# Antibody side chains at a helical site on Group-specific protein

This site on Group-specific protein poses a problem of mixed chemistry. Its helices and adjoining loop set hydrophobic side chains among acids, amides and lysines, so a binder must cover nonpolar surface while finding partners for the polar groups it shields from water.

Target sequence: MYSTLQYFFKAYCTLSVHEEEIAEAMKEFLEQEEQENIQNLQEELLHICEDEAWEEGCVLAAKYGNRIWSLEETKNHLEIFMQLLHTKKA

Starting antibody Fv: VH: QVQLVQSGAEVKKPGASVKVSCKGSGYDISAKMIHWVRQAPGQRLEWIGEILPLVNFPKYNQKFKGRVTLTVDISASTAYMELSSLRSEDTAVYYCARNKTPDILDIWGQGTLVTVSS VL: DVVMTQSPLSLPVTPGEPASISCRSSQSLLYISGRYLLNWYLQKPGQSPQLLIYGASKRFSGVPDRFSGSGSGTDFTLKISRVEAEDVGVYYCMQGVESPLTFGQGTKVEIK

Here is the predicted structure of the unmutated complex.
Amino acid sequence: MYSTLQYFFKAYCTLSVHEEEIAEAMKEFLEQEEQENIQNLQEELLHICEDEAWEEGCVLAAKYGNRIWSLEETKNHLEIFMQLLHTKKA
Amino acid sequence: QVQLVQSGAEVKKPGASVKVSCKGSGYDISAKMIHWVRQAPGQRLEWIGEILPLVNFPKYNQKFKGRVTLTVDISASTAYMELSSLRSEDTAVYYCARNKTPDILDIWGQGTLVTVSS
Amino acid sequence: DVVMTQSPLSLPVTPGEPASISCRSSQSLLYISGRYLLNWYLQKPGQSPQLLIYGASKRFSGVPDRFSGSGSGTDFTLKISRVEAEDVGVYYCMQGVESPLTFGQGTKVEIK
Repeated sequence: MYSTLQYFFKAYCTLSVHEEEIAEAMKEFLEQEEQENIQNLQEELLHICEDEAWEEGCVLAAKYGNRIWSLEETKNHLEIFMQLLHTKKA
Repeated sequence: QVQLVQSGAEVKKPGASVKVSCKGSGYDISAKMIHWVRQAPGQRLEWIGEILPLVNFPKYNQKFKGRVTLTVDISASTAYMELSSLRSEDTAVYYCARNKTPDILDIWGQGTLVTVSS
Repeated sequence: DVVMTQSPLSLPVTPGEPASISCRSSQSLLYISGRYLLNWYLQKPGQSPQLLIYGASKRFSGVPDRFSGSGSGTDFTLKISRVEAEDVGVYYCMQGVESPLTFGQGTKVEIK
């Protein structure tokens, strides 16, 4: 279950957030959230990548993030999220 | 097939600049980080920096800060590394490499020899 | 910077025999949930580096199963169960946990 990714979509990808602002929403998640939540999201994204479960990302984006992504769009967004989360701030 | 193809060898004088290109094909360059790594003759690999193209978010090895600029032209599927104020110790083969998250350099360009000599 | 130390730096091998390369880091390479950001690359003569092993132990696509990686924390090992002539080159470990990304000195494997 991808509860942290669900939370990210619900809390940071509201109706007023445009598609070009999604990467900025992830940066805000990094700034606002505790390290435990950041690590939980990193693990969830790695599991999606390892299992190639991109359809789960589509479902979560639609259900909690108010956006319809193709499989290719989902893969691109989630890969950008993984790269942003791994930028190693310390 | 996924490929990174780099520009040809360069010979420069000290104090000049060089701009190396890295064209990606067979995948969507915008969604994957590109790293730059160099190897001076007989030396270990040395990381220069990385850039995430879609958000134009570069990060640099502090050793090169102020002298290196990473950019991407998404429409041309091409990443660039510019190194300024060249010195003889900058003589090296410069590689671009594609990121597989987390920080796994899975596809490498063929390398670009940059020679700095007076 | 995380210091990556390989041993041996030179490894002459007889074809068909095993080889083992050690990589030690100056700090833990633990990422999350038991994953280590330690990668192994091979640079064959005159070529660019190529990925062999990622996550300490996972073989990259197309890498023969005679290559295996192991280790945890700060100590990692690359093994070649039966060295072939095509395995000649310089092997590098690399850490991905901290910026800047850093590589070991390299281990030159050659046929004796």

All structures and binding effects here are computed, so they may be mistaken. The prefixes H: and L: mark the antibody's heavy and light chains, each numbered sequentially, and target residues have no prefix. Each mutant is made from, and compared with, the best design so far.

## Mutant 1

Problem: H:Phe57 in CDR-H2 rests against Leu84. Does glutamate in its place reduce binding to the target?

Solution: No, it increases predicted binding. The glutamate trades the Leu84 contact for a salt bridge with Lys27, and H:Ala31 gains contact with Ile80. The charge pair probably outweighs the lost packing. This becomes the best design so far.

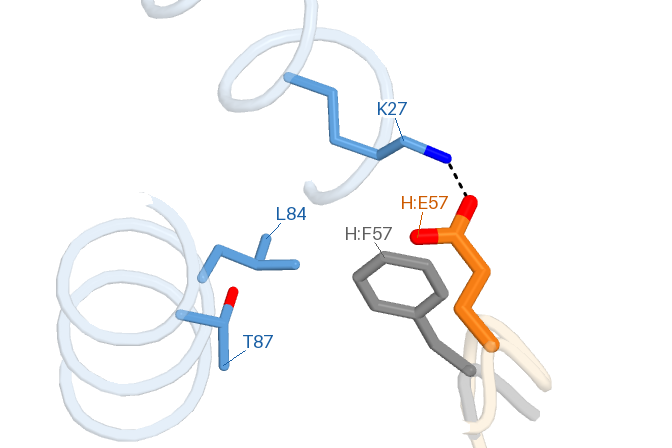
Glutamate (orange) in place of H:Phe57 (grey), with target residues Lys27, Leu84 and Thr87 in blue. The close-ups each come from a single predicted structure, whose polar contacts are dashed; the text counts only contacts that most of the models share.

## Mutant 2

Problem: H:Asp103 touches and hydrogen-bonds to His86, while L:Ser33 hydrogen-bonds to Glu43. Is complex formation favoured or disfavoured by glutamate in place of H:Asp103 and isoleucine in place of L:Ser33?

Solution: Disfavoured, in the prediction. The glutamate touches His86 and pairs with Lys88, but His86 loses its hydrogen bonds to this position and L:Tyr31. The isoleucine finds no lasting partner. Lost polar contacts may explain the decline, though neither substitution is tested alone.

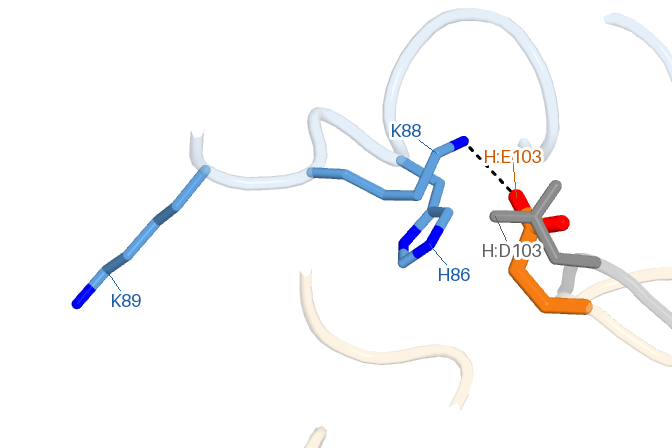
Glutamate in place of H:Asp103, with His86, Lys88 and Lys89.

## Mutant 3

Problem: H:Asp103 and L:Tyr31 both lie against His86 and hydrogen-bond to it. With serine in place of H:Asp103 and valine in place of L:Tyr31, does the antibody bind more or less avidly?

Solution: Far less avidly, the prediction suggests. No reliable bound structure emerges. Shortening both side chains may leave His86 poorly enclosed.

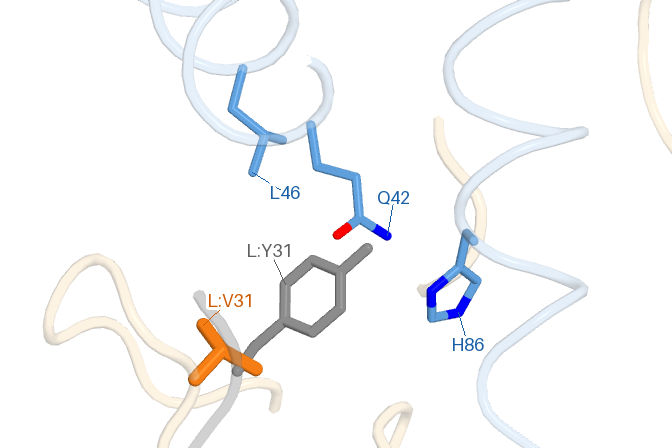
Valine in place of L:Tyr31, overlaid on the earlier design's pose, with Gln42, Leu46 and His86.

## Mutant 4

Problem: H:Pro102 in CDR-H3 sits against His86. Does leucine in its place reduce binding?

Solution: Yes, predicted binding falls. Leucine keeps His86 and reaches Leu46, but H:Ala31 loses its Ile80 contact and its backbone hydrogen bond to Gln83. Fitting leucine's particular shape here may displace CDR-H1.

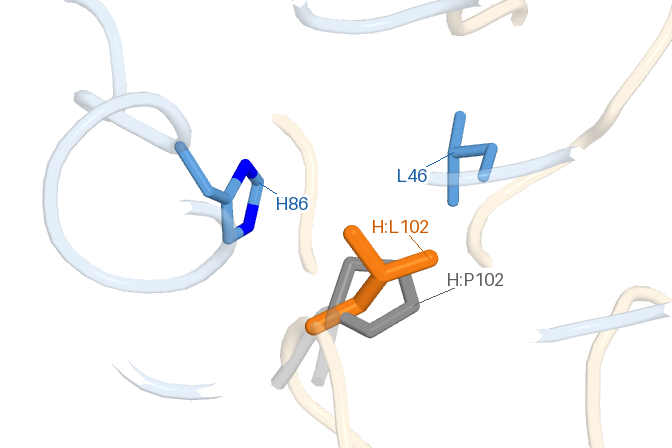
Leucine in place of H:Pro102, with Leu46 and His86.

## Mutant 5

Problem: H:Leu52 in CDR-H2 covers Gln83 and Leu84. Is complex formation favoured or disfavoured by serine in its place?

Solution: Disfavoured, as modelled. Serine only grazes Gln83 and Thr87. Although some packing appears elsewhere, the H:Met33 backbone bond to Gln83 and the H:Glu57 salt bridge both disappear. Leucine's nonpolar bulk probably helps hold these neighbours in position.

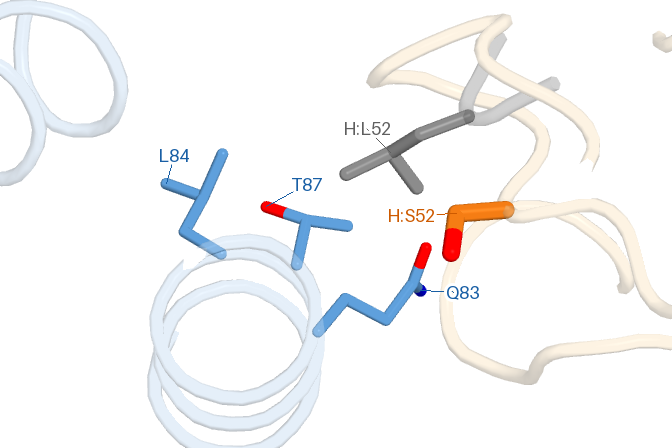
Serine in place of H:Leu52, with Gln83, Leu84 and Thr87.

## Mutant 6

Problem: H:Thr101 in CDR-H3 contacts Met82 and Gln83. With valine in its place, does the antibody bind more or less avidly?

Solution: Apparently neither; predicted binding looks unchanged. Valine has nearly threonine's shape and keeps both contacts, suggesting that the hydroxyl adds little in this setting. The substitution is not carried forward.

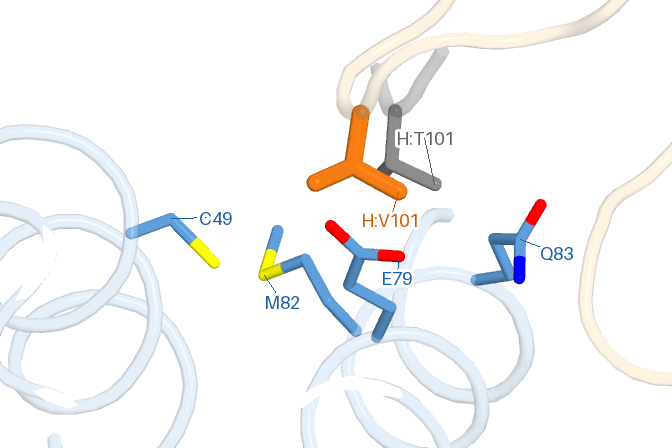
Valine in place of H:Thr101, with Cys49, Glu79, Met82 and Gln83.

## Mutant 7

Problem: H:Glu50 in CDR-H2 brushes Thr87, and L:Ser33 in CDR-L1 hydrogen-bonds to Glu43. Does asparagine in place of each reduce binding?

Solution: Yes, predicted binding drops sharply, and the complex is too uncertain for its contacts to be read. Removing the charge or enlarging the small hydrogen-bond donor could each contribute, but their effects cannot be separated.

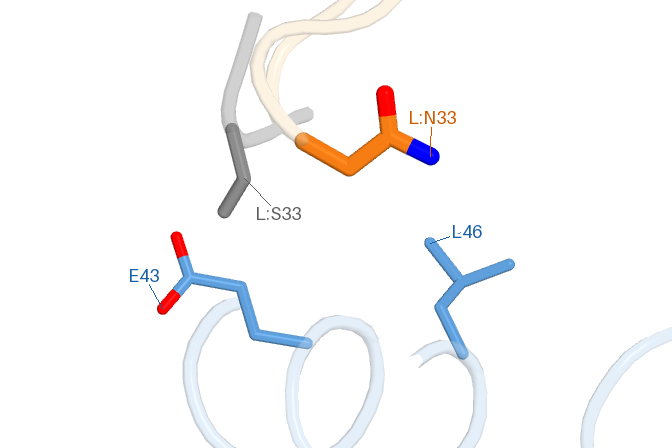
Asparagine in place of L:Ser33, overlaid on the earlier design's pose, with Glu43 and Leu46.

## Mutant 8

Problem: L:Leu37 in CDR-L1 only just reaches His86. Is complex formation favoured or disfavoured by phenylalanine in its place?

Solution: It is predicted to be disfavoured. The ring meets His86, but H:Asp103 loses its hydrogen bond there, and the backbones of H:Ala31 and H:Met33 lose theirs to Gln83. The larger side chain may act as a wedge.

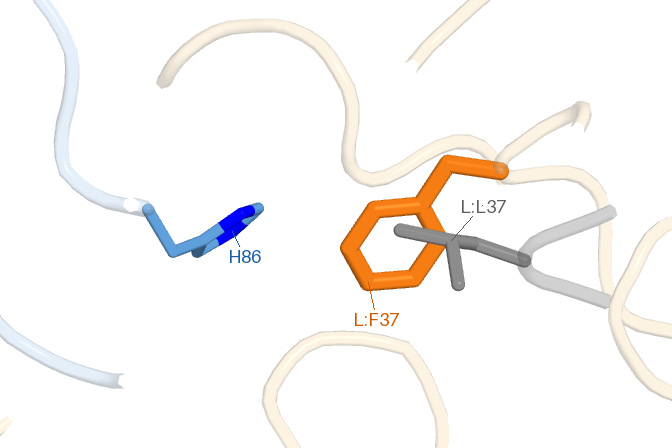
Phenylalanine in place of L:Leu37, with His86.

## Mutant 9

Problem: L:Val97 in CDR-L3 makes glancing contact with Lys89. With glutamate in its place, does the antibody bind more or less avidly?

Solution: Neither, it seems; computed binding is about the same. Glutamate forms no persistent target contact, perhaps because it and the nearby lysine remain well solvated. Valine stays.

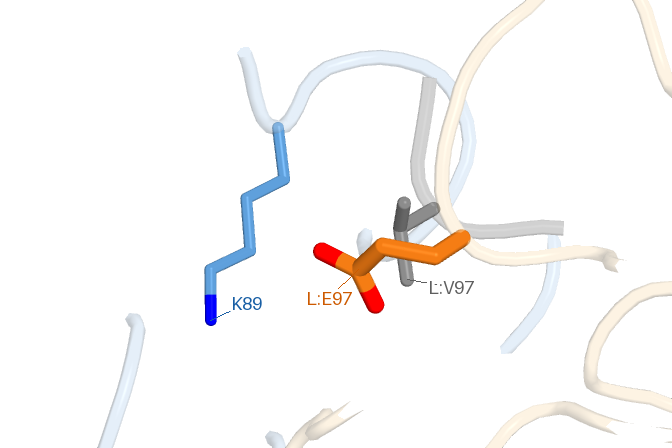
Glutamate in place of L:Val97, with Lys89.

## Mutant 10

Problem: L:Ile32 in CDR-L1 leans on Gln42 and Glu43. Does valine in its place reduce binding?

Solution: No, binding is predicted to increase. Valine keeps both contacts, L:Leu37 meets His86, L:Glu98 meets Ala90, and L:Ser99 forms a backbone-to-backbone hydrogen bond with Lys88. His86 loses its packing with H:Pro102 and its hydrogen bond to L:Tyr31. The smaller residue may let the light chain settle against the target loop. This is now the best design so far.

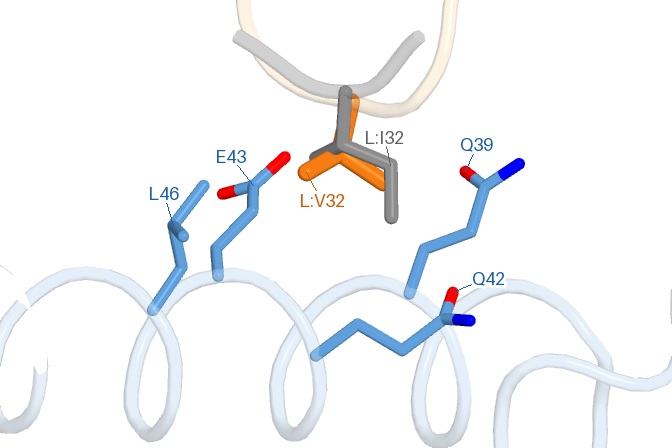
Valine in place of L:Ile32, with Gln39, Gln42, Glu43 and Leu46.

## Mutant 11

Problem: H:Ala31 touches Asn76 and Ile80 and bonds through its backbone to Gln83, while L:Glu98 touches Ala90. Is complex formation favoured or disfavoured by lysine in place of H:Ala31 and glutamine in place of L:Glu98?

Solution: Strongly disfavoured, as computed. Lysine keeps alanine's contacts, but glutamine shifts to Lys89. The L:Ser99 bond to Lys88 goes, along with some packing around His86 and Lys88. Both substitutions make the antibody more positive, which may suit this lysine-bearing site poorly.

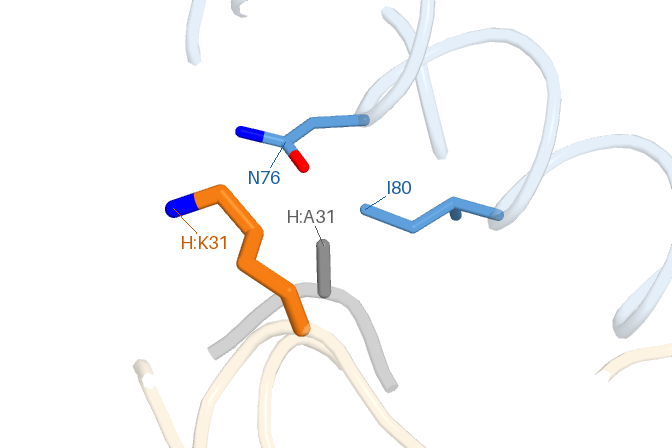
Lysine in place of H:Ala31, with Asn76 and Ile80.

## Mutant 12

Problem: With L:Val32 present, H:Thr101 still contacts Met82 and Gln83. Given valine in place of H:Thr101, does this antibody bind more or less avidly?

Solution: Less avidly, according to the prediction. Valine adds contact with Glu79, while L:Glu98 and the L:Ser99 backbone bond both shift to Lys89. That slip along the loop may be the cost. A substitution that is neutral in one background need not be neutral in another.

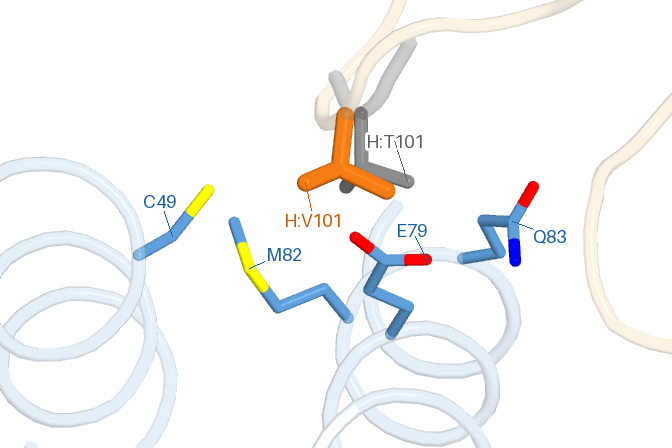
Valine in place of H:Thr101, with Cys49, Glu79, Met82 and Gln83.

## Mutant 13

Problem: L:Tyr31 in CDR-L1 spans Gln42, Leu46 and His86. Does histidine in its place reduce binding?

Solution: Yes, it greatly reduces predicted binding and leaves no trustworthy bound arrangement. Tyrosine's large ring probably bridges helix and loop in a way that smaller residues cannot, which also fits the valine in mutant 3.

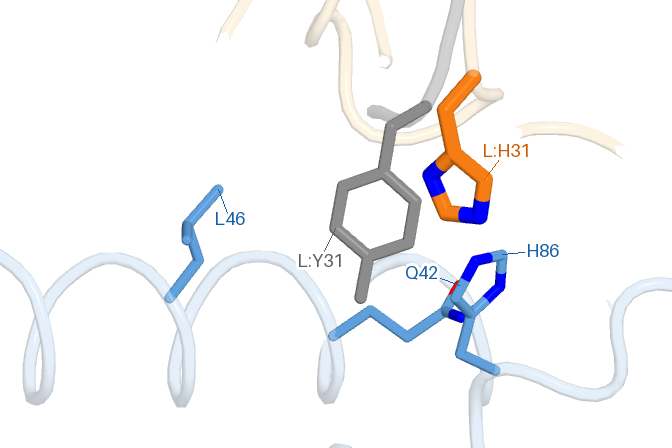
Histidine in place of L:Tyr31, overlaid on the earlier design's pose, with Gln42, Leu46 and His86.

## Mutant 14

Problem: H:Glu57 forms a salt bridge with Lys27. Is complex formation favoured or disfavoured by aspartate in its place?

Solution: Disfavoured, in the model. Aspartate scarcely reaches Lys27, and L:Glu98 loses Ala90. The charge is the same but the side chain is a methylene shorter, so reach appears to matter.

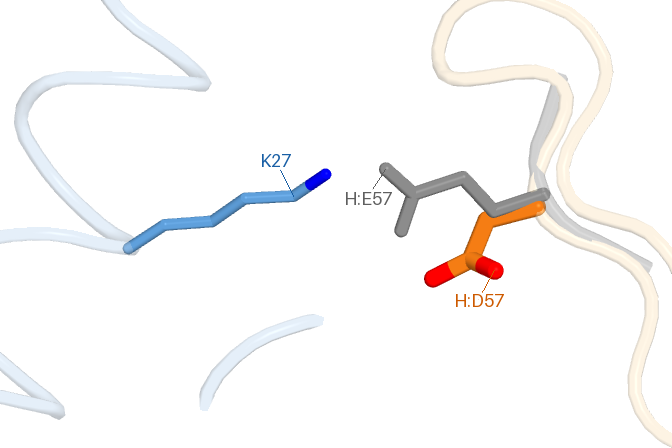
Aspartate in place of H:Glu57, with Lys27.

## Mutant 15

Problem: H:Lys32 forms a salt bridge with Glu79, and L:Ser99 bonds backbone to backbone with Lys88. With histidine in place of H:Lys32 and glutamine in place of L:Ser99, does the antibody bind more or less avidly?

Solution: Much less avidly, the model suggests. Histidine touches Glu79 without a salt bridge, and glutamine lies against Lys88 while its backbone bond moves to Lys89. CDR-H3 gains contacts, but these probably cannot offset the lost charge pair and the shifted loop.

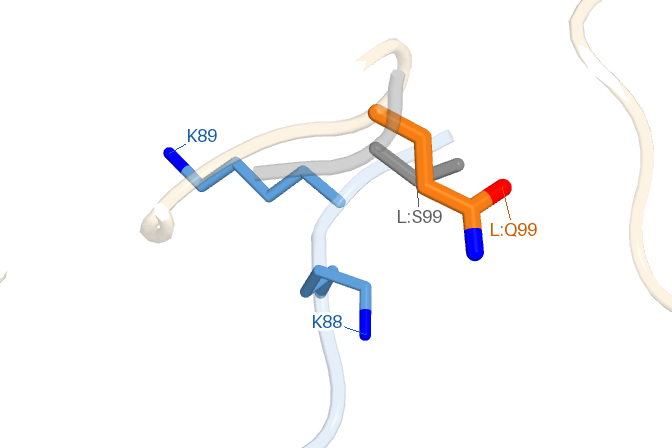
Glutamine in place of L:Ser99, with Lys88 and Lys89.

## Mutant 16

Problem: H:Thr101 contacts Met82 and Gln83, while H:Pro102 now only skims Leu46, Met82 and His86. Does aspartate in place of H:Thr101, with isoleucine in place of H:Pro102, reduce binding?

Solution: No, the pair increases predicted binding. Isoleucine fits against Met82 and His86. Aspartate touches Met82 but sits near the like-charged Glu79, and H:Asn99 loses a hydrogen bond to Gln83. Better nonpolar packing may outweigh these costs, though neither substitution can be credited alone. Both join the best design so far.

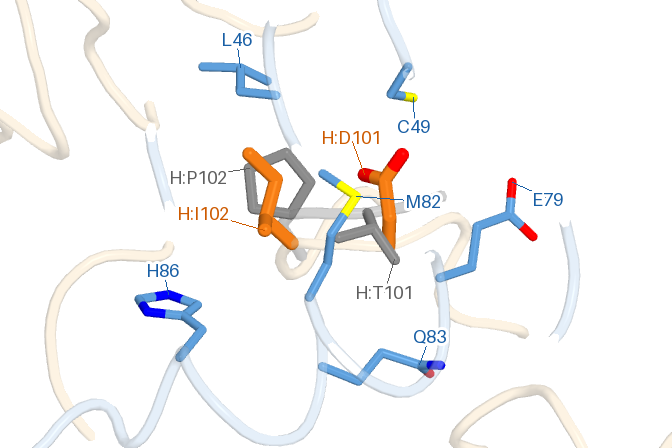
Aspartate in place of H:Thr101 and isoleucine in place of H:Pro102, with Leu46, Glu79, Met82, Gln83 and His86.

## Mutant 17

Problem: H:Asp28 lightly touches Asn76, and the backbone of L:Gly96 hydrogen-bonds to His86. Is complex formation favoured or disfavoured by threonine in place of H:Asp28 and leucine in place of L:Gly96?

Solution: Heavily disfavoured, by prediction. Threonine grazes Glu72 and Asn76, and leucine keeps the backbone bond. H:Ala31 loses its hold on Ile80 and Gln83, yet new hydrogen bonds form elsewhere. The contacts do not explain so large a decline.

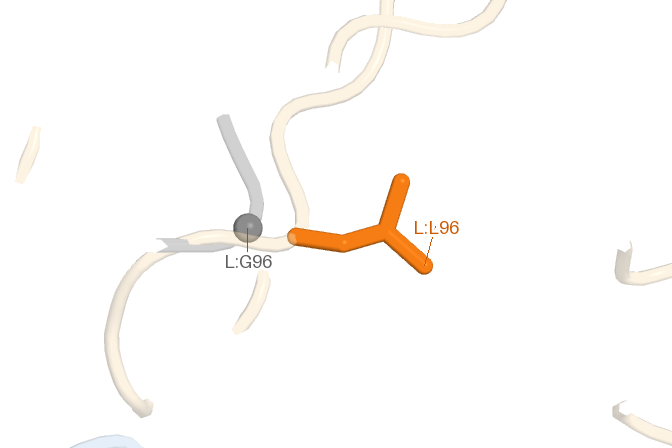
Leucine in place of L:Gly96, with no target residue close enough to be drawn.

## What this target wants from a binder

The best design overall is mutant 16, which is predicted to bind far better than the start. It carries glutamate in place of H:Phe57, aspartate in place of H:Thr101, isoleucine in place of H:Pro102 and valine in place of L:Ile32.

Final sequence: VH: QVQLVQSGAEVKKPGASVKVSCKGSGYDISAKMIHWVRQAPGQRLEWIGEILPLVNEPKYNQKFKGRVTLTVDISASTAYMELSSLRSEDTAVYYCARNKDIDILDIWGQGTLVTVSS VL: DVVMTQSPLSLPVTPGEPASISCRSSQSLLYVSGRYLLNWYLQKPGQSPQLLIYGASKRFSGVPDRFSGSGSGTDFTLKISRVEAEDVGVYYCMQGVESPLTFGQGTKVEIK

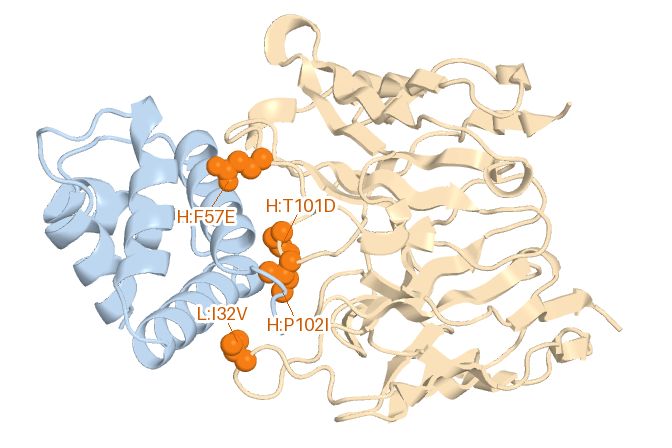
The final complex, with the target pale blue, the antibody pale orange and the side chains that differ from the start as orange spheres.

The predictions favour an interface centred on Gln83 and His86. Gln83 takes backbone hydrogen bonds from H:Ala31 and H:Met33, with the hydrophobic H:Leu52 alongside. His86 is surrounded by the large aromatic L:Tyr31, the aliphatic L:Leu37 and H:Ile102, and hydrogen bonds from H:Asp103 and the L:Gly96 backbone. The support for H:Ile102 comes only in combination with H:Asp101.

Around this centre, they favour an acid long enough to reach Lys27, as H:Glu57 is, and the compact L:Val32 against Gln42 and Glu43. Keeping H:Lys32 paired with Glu79, L:Ser33 with Glu43, and H:Glu50 and the L:Ser99 backbone with Lys88 also looks useful, although that evidence comes from double substitutions.

The predictions argue against shrinking L:Tyr31, H:Leu52 or H:Glu57, and against added bulk that gains a local contact at the expense of the backbone hydrogen bonds to Gln83.